Changes to a minibinder against GreA

Our target was the bacterial transcription elongation factor GreA.

The target sequence: MACRTRPDEGKRIGSPIVHTPSRARRDRRIGMDFLTPDEKRKLETRLEELRANRPRLSQRIAEARALGDLKENAEYHSAREQQGLEEAEIRRIEERLARAHVIDDNSRRAEDVVFLGSTVKLREVSSGDVDVYRLVGEASRDPSSDVIEVTASSPMGEALMKARVGEQIRVKAPRGIKTFEIVELL

The starting binder sequence: GDDDDESYERIEKAFEKMEKEFEKTKGKDAEERKKVLKELFDEMLKELKKYFPDEYEEYKEFFEEYFDYLKEHIDSKDIPRMLRRLFKQFFFAR

Backbone model:
Amino acid sequence: MACRTRPDEGKRIGSPIVHTPSRARRDRRIGMDFLTPDEKRKLETRLEELRANRPRLSQRIAEARALGDLKENAEYHSAREQQGLEEAEIRRIEERLARAHVIDDNSRRAEDVVFLGSTVKLREVSSGDVDVYRLVGEASRDPSSDVIEVTASSPMGEALMKARVGEQIRVKAPRGIKTFEIVELL
Amino acid sequence: GDDDDESYERIEKAFEKMEKEFEKTKGKDAEERKKVLKELFDEMLKELKKYFPDEYEEYKEFFEEYFDYLKEHIDSKDIPRMLRRLFKQFFFAR
Repeated sequence: MACRTRPDEGKRIGSPIVHTPSRARRDRRIGMDFLTPDEKRKLETRLEELRANRPRLSQRIAEARALGDLKENAEYHSAREQQGLEEAEIRRIEERLARAHVIDDNSRRAEDVVFLGSTVKLREVSSGDVDVYRLVGEASRDPSSDVIEVTASSPMGEALMKARVGEQIRVKAPRGIKTFEIVELL
Repeated sequence: GDDDDESYERIEKAFEKMEKEFEKTKGKDAEERKKVLKELFDEMLKELKKYFPDEYEEYKEFFEEYFDYLKEHIDSKDIPRMLRRLFKQFFFAR
């Protein structure tokens, strides 16, 4: 039986699998406890768009229903499917916003300090690899992005918070401690 | 955790293997390189399912999208670095 006590990362993976509703008690949902003001605004805007679409979708369903036989009505079934998807997303966003802690903009003091929402260039000392990281409350998982998203609760995120340009940080990785130099705030 | 640390280590090793084996395809045509990369991704996904079964479906979706991205750039000399970057995205964006 696997040892299940992993308090710093909860049960799961650093990827914000936090948006899958089938995962009860997932640390991904808990890991979404922090949002930047921009992330909150994006979620609120998306929520508003989905809510605004409710009457249109309900009307579309009602009109399709009036055409008869629901089993054979492709428009009705398509509209019902879309409604289900959008209602699930609404619930997900509402839960996220209800649990989130927004970082206070007034706490930002210096341009060389890493904070939630910062984009930084880091160099891994041992490999020489230089990559761009963004400290986020919720990862977007865009595979085409050149930016490595780092959640605030991850080992890298904890080490980056309030660190300064020029500083070296030590981050626990699966195969030992890795050292990164903060090269530049972008 | 101790068991999760071992699981992440297994996935890191799978990515390192993927990087090393893909480098051996240098000089081969694009379709051979894509085929080898797919086989390596399928192997890594088997490890992912074994060690992270509850998160597997969501991570599979992410990794398959990333694989599609790599296929579009199969001739890039930077793919080994992109694979190292992919593991970092997996580990640090949890």

Every structure and outcome here came from computed predictions, with nothing measured in a laboratory.

The first design carried E16R, in the binder's first helix, where Glu16 formed a salt bridge with the target's Arg175. With E16R in place, predicted binding stayed level. The new arginine sat near the like charge of Arg175 and the binder shifted, yet the bridge seemed to have been dispensable. The change was not kept.

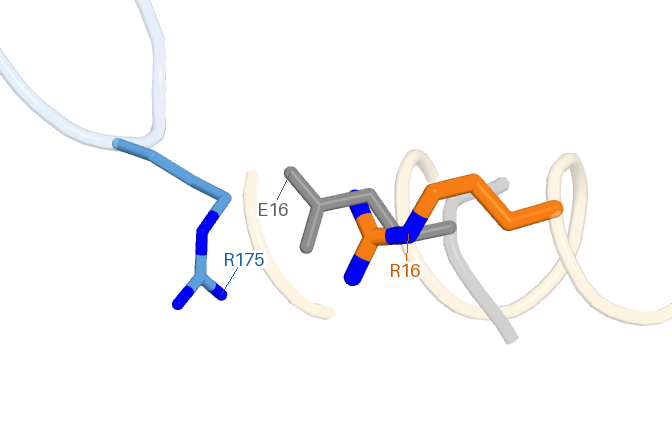
E16R beside target Arg175, with the old side chain in gray, the new one in orange and the target in blue. The close-ups each come from a single predicted structure, whose polar contacts are dashed; the text goes by what most predictions agree on, which may be fewer bonds.

Next came Y59V, in the third helix, where Tyr59 only grazed the target's Arg141. Carrying Y59V, the binder was predicted to be about as strong as the starting design. Valine made no lasting contact, and although the binder moved, there was probably little to lose at this position. Tyr59 stayed.

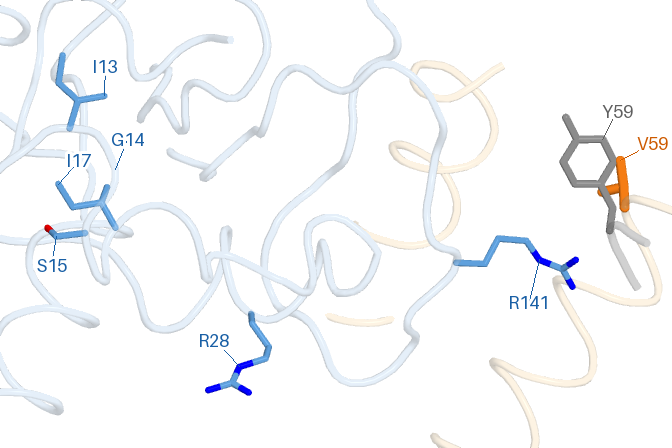
Y59V, with target residues including Ile17, Arg28 and Arg141.

M82K took us to the fourth helix, where Met82 had no consistent partner on the target. With this change, the modelled binder plausibly bound better. Lys82 formed a salt bridge with Asp146 in a target loop, while the binder shifted and its Glu58 and Arg81 lost their bridges. The likely gain was that an idle position now met an opposite charge. This became the best design so far.

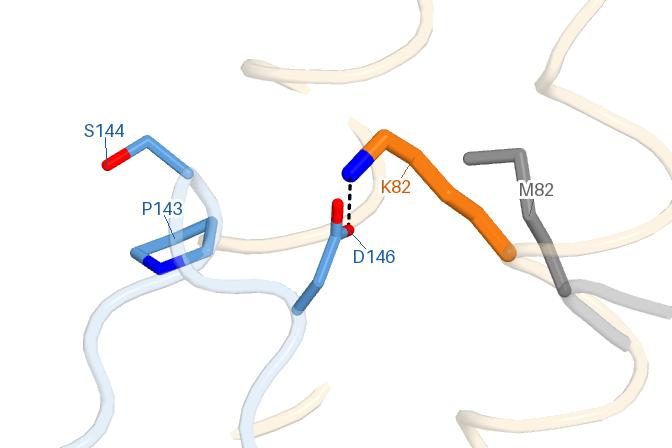
M82K beside target Pro143, Ser144 and Asp146.

On that background, E65D shortened a third-helix glutamate that brushed the target's Arg141 and Pro143. The predicted outcome was no real change in binding. Asp65 still skimmed Pro143, so the length of this peripheral acid seemed to matter little. The change was dropped.

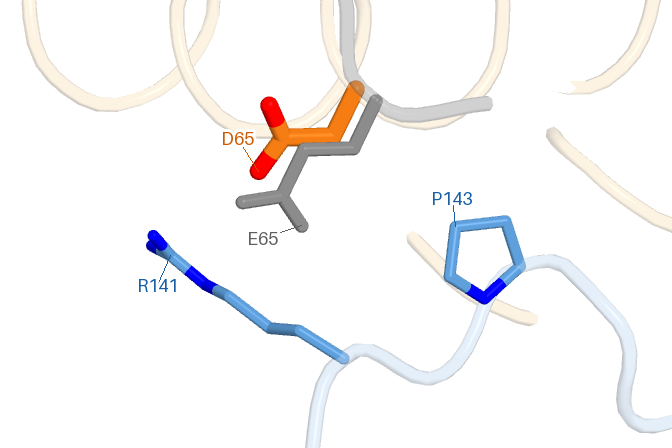
E65D near target Arg141 and Pro143.

Then came Q89I, in the fourth helix. Gln89 lay against the target's Glu149 and hydrogen-bonded to its backbone. With Q89I in place, predicted binding fell. Isoleucine settled against target Ile148, the binder moved, and its Arg85 lost a salt bridge to target Asp131. An isoleucine side chain cannot hydrogen-bond, and here its packing perhaps failed to repay the lost polar contacts. Gln89 was retained for the next design.

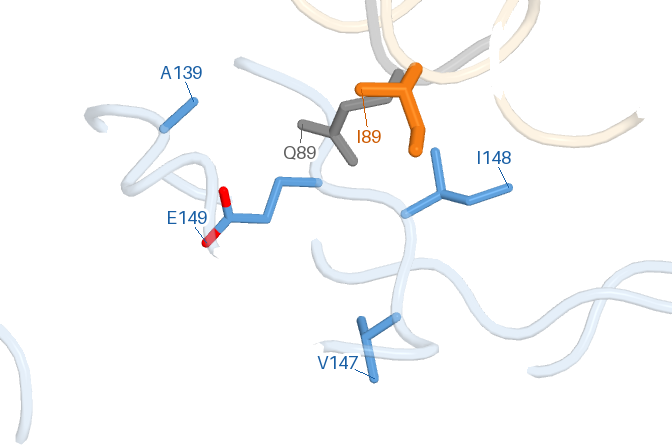
Q89I with target Ala139, Val147, Ile148 and Glu149.

One helical turn away, R85H replaced an arginine that formed salt bridges with the target's Asp131 and Asp146 and rested on its Ile148. Carrying R85H, the binder was predicted to be stronger than the best design so far. His85 hydrogen-bonded to Asp131 and stayed against Ile148. The binder's Lys82 gained hydrogen bonds to the backbone of target Pro143 and Ser145, and binder Glu58 regained its bridge to target Arg141. The smaller side chain may have let Lys82 settle into the loop. R85H was carried forward with M82K.

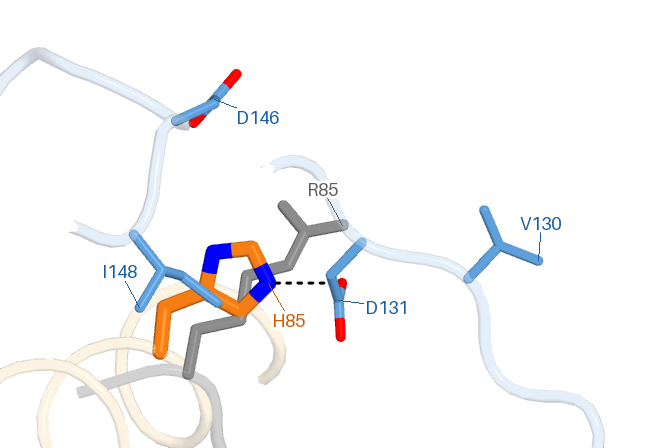
R85H with target Val130, Asp131, Asp146 and Ile148.

K82Y then replaced that lysine, with its backbone hydrogen bonds and its bridge to target Asp146. With tyrosine there, the modelled binder plausibly bound far worse. It could not be placed on the target with confidence, so we had no new contacts to read. Presumably a bulky, neutral ring could not stand in for a flexible, charged donor. Lys82 stayed.

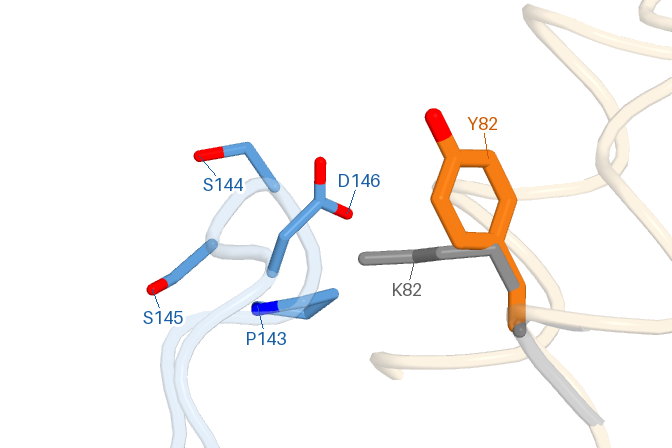
K82Y laid onto the earlier design's pose, beside target Pro143, Ser144, Ser145 and Asp146.

The next design combined Q89I and F92Y in the fourth helix. Gln89 was hydrogen-bonding to both the backbone and side chain of target Glu149. Phe92 lay against the target's Tyr133, Val150 and Met156, with a hydrogen bond between its backbone and that of target Thr151. The predicted outcome of the pair was a gain in binding.

The binder shifted, bringing Ile89 against target Arg141. Tyr92 nestled among the target's Met156, Ala173, Lys178 and Phe180, its backbone now bonded to that of Met156. Elsewhere, binder Lys88 gained a bridge to target Asp129, and binder Tyr8 and Phe91 met target Arg175. Recall that Q89I alone had lowered predicted binding. That was before R85H, however, and F92Y was never tried alone, so we could not assign the credit. Perhaps isoleucine suited only this new arrangement. Both changes were kept.

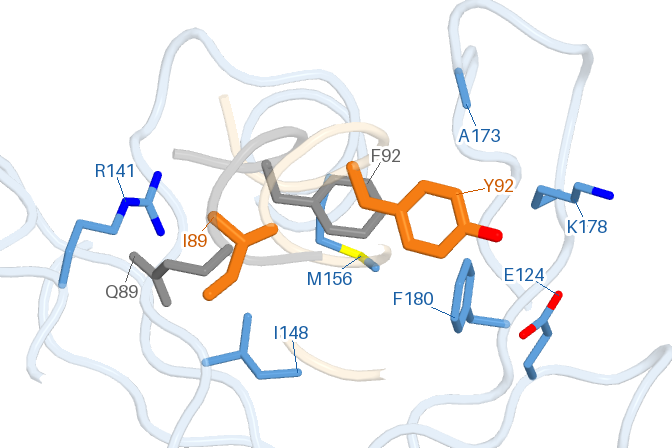
Q89I and F92Y, with target residues including Arg141, Met156, Ala173, Lys178 and Phe180.

Back in the third helix, F62I and Y69A came together. Phe62 leaned on the target's Arg141, and Tyr69 on its Pro143 and Ser144. With both changes in place, predicted binding fell. Ile62 hardly reached Arg141, and Ala69 kept only Pro143. The binder's His85 and Lys88 also lost polar links to target Asp131 and Asp129, respectively. The smaller side chains probably covered the loop less well, though either change could have been responsible. Neither was kept.

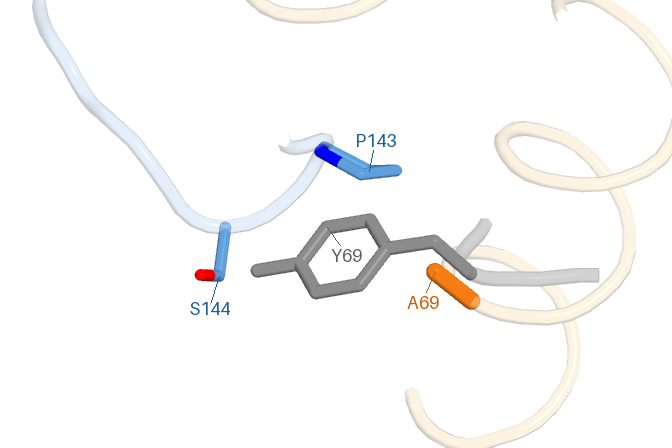
Y69A beside target Pro143 and Ser144.

In the same helix, Y66W replaced a tyrosine resting on target Pro143. Carrying Y66W, the binder was expected to bind no differently from the best design so far. Tryptophan rested on the same proline, suggesting that either aromatic face could cover its ring. Tyr66 remained.

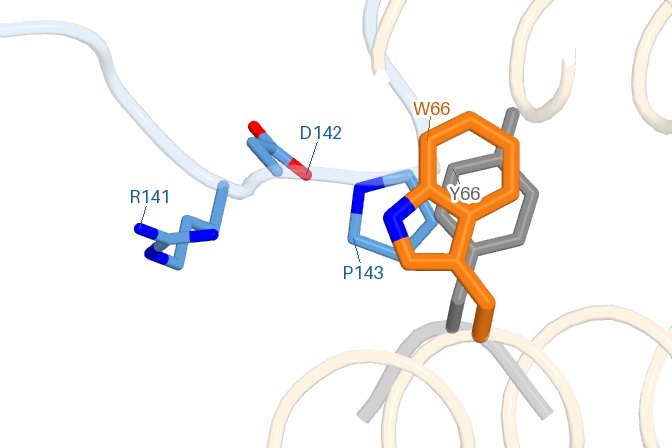
Y66W with target Arg141, Asp142 and Pro143.

A93D altered the end of the fourth helix, where Ala93 touched target Val150 and hydrogen-bonded through its own backbone to target Arg141. With aspartate there, the modelled binder plausibly bound worse. Asp93 made hydrogen bonds to target Thr151, but the binder shifted. Its Ile89 left Arg141, and its Tyr92 lost both the backbone bond to target Met156 and the contact with target Ala173. The new polar bonds apparently came at the expense of the neighbours' fit, and Ala93 was retained.

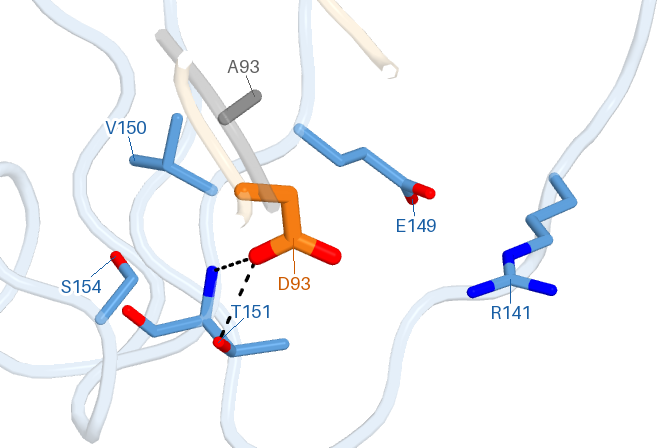
A93D, with the old binder laid onto the new pose, near target Arg141, Val150 and Thr151.

Another design paired E9S with Y66W. Glu9, in the first helix, lay against target Arg175, and Tyr66 against target Pro143. The computed outcome was no real change in binding. Ser9 only brushed Arg175, while Trp66 kept the proline contact and added a hydrogen bond to the backbone of target Arg141. Since Y66W alone had also been neutral, both effects were probably small. The pair was set aside.

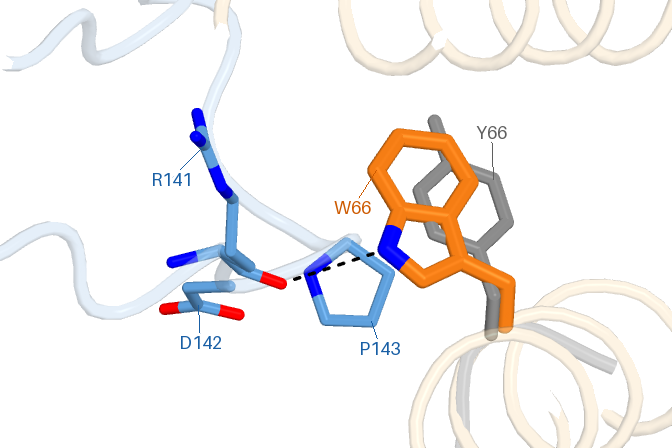
Y66W in the paired design, beside target Arg141, Asp142 and Pro143.

E9K reversed the charge of that same glutamate alongside target Arg175. With E9K in place, predicted binding stayed level. Lysine lay against Arg175 too, so this contact seemed indifferent to charge. Glu9 stayed.

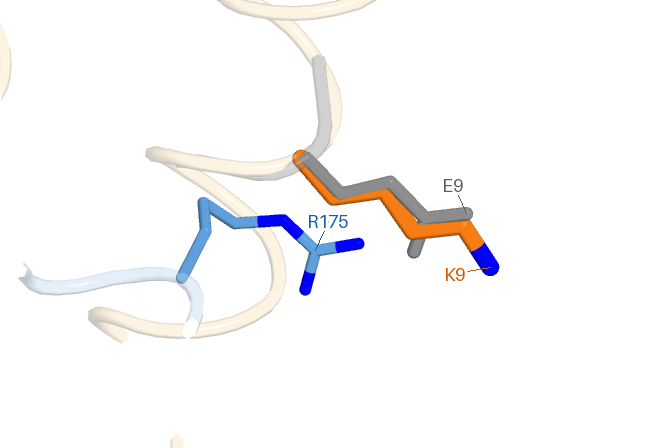
E9K beside target Arg175.

A turn earlier in the helix, D5K replaced an aspartate that formed a salt bridge with target Arg175. Carrying D5K, the binder was predicted to be much like the best design so far. Lys5 scarcely reached the arginine. Exposed salt bridges compete with water, which may explain why losing this one cost so little. The change was not kept.

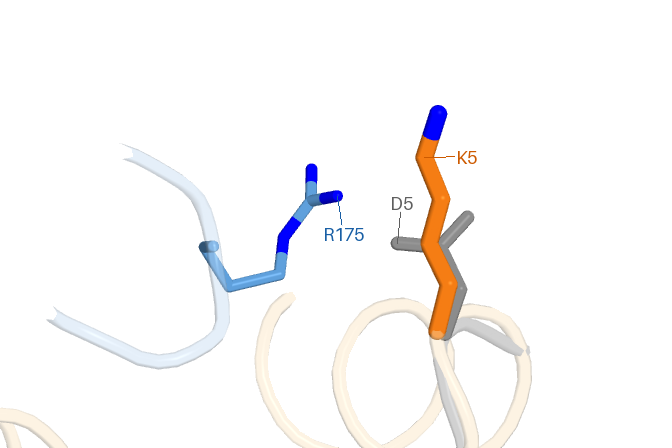
D5K near target Arg175, with the old binder laid onto the new pose.

K88A and Y92L together returned us to the fourth helix. Lys88 formed salt bridges with the target's Asp129 and Asp131 and rested on its Ile148, while Tyr92 sat among target Met156, Ala173, Lys178 and Phe180. With both changes in place, the modelled binder plausibly bound worse. Ala88 made neither bridge and only grazed target Tyr133 and Ile148. Leu92 kept most of the tyrosine's contacts, losing Lys178 but adding a hydrogen bond from its backbone to target Ser154. Binder Lys82 also lost its bridge to target Asp146. The missing charge pairs were a likely cause, though neither change was tried alone. Lys88 and Tyr92 both stayed.

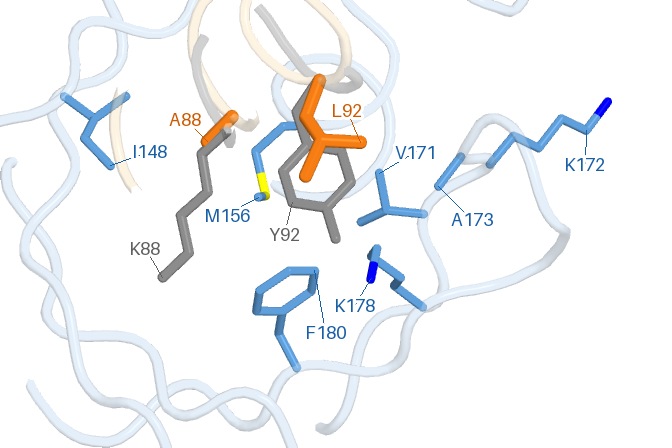
K88A and Y92L, with the old binder laid onto the new pose, near target Ile148, Met156, Ala173, Lys178 and Phe180.

The best design overall therefore carried M82K, R85H, Q89I and F92Y. It was predicted to bind far better than the starting design, and its interface was modelled with confidence.

Its sequence: GDDDDESYERIEKAFEKMEKEFEKTKGKDAEERKKVLKELFDEMLKELKKYFPDEYEEYKEFFEEYFDYLKEHIDSKDIPRKLRHLFKIFFYAR

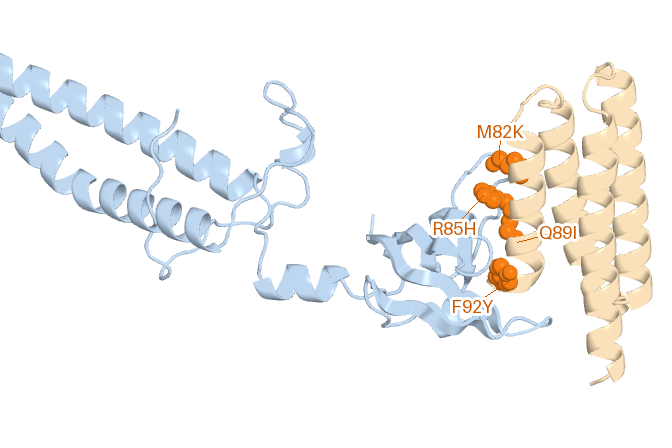
The whole final complex, with the target in pale blue, the binder in pale orange and the changed side chains as orange spheres.

So what did this target want from a binder? The predictions favored an interface carried by the binder's fourth helix. At position 82 they favored lysine, reaching target Asp146 and the nearby loop backbone, and at 85 a compact histidine against target Asp131 and Ile148. They favored binder Ile89 and Tyr92 as a pair, with the ring among target Met156, Ala173 and Phe180, and a small alanine at 93. Binder Lys88, which bridged target Asp129 and Asp131 and rested on Ile148, belonged to this same face. In the third helix, they favored keeping aromatic cover over the target loop from Arg141 to Ser144, while the first-helix charges tried near target Arg175 mattered little.

The things to avoid, by these predictions, were tyrosine at 82, aspartate at 93, isoleucine at 89 without its accompanying changes, and shrinking the side chains at 62 and 69 together or at 88 and 92 together.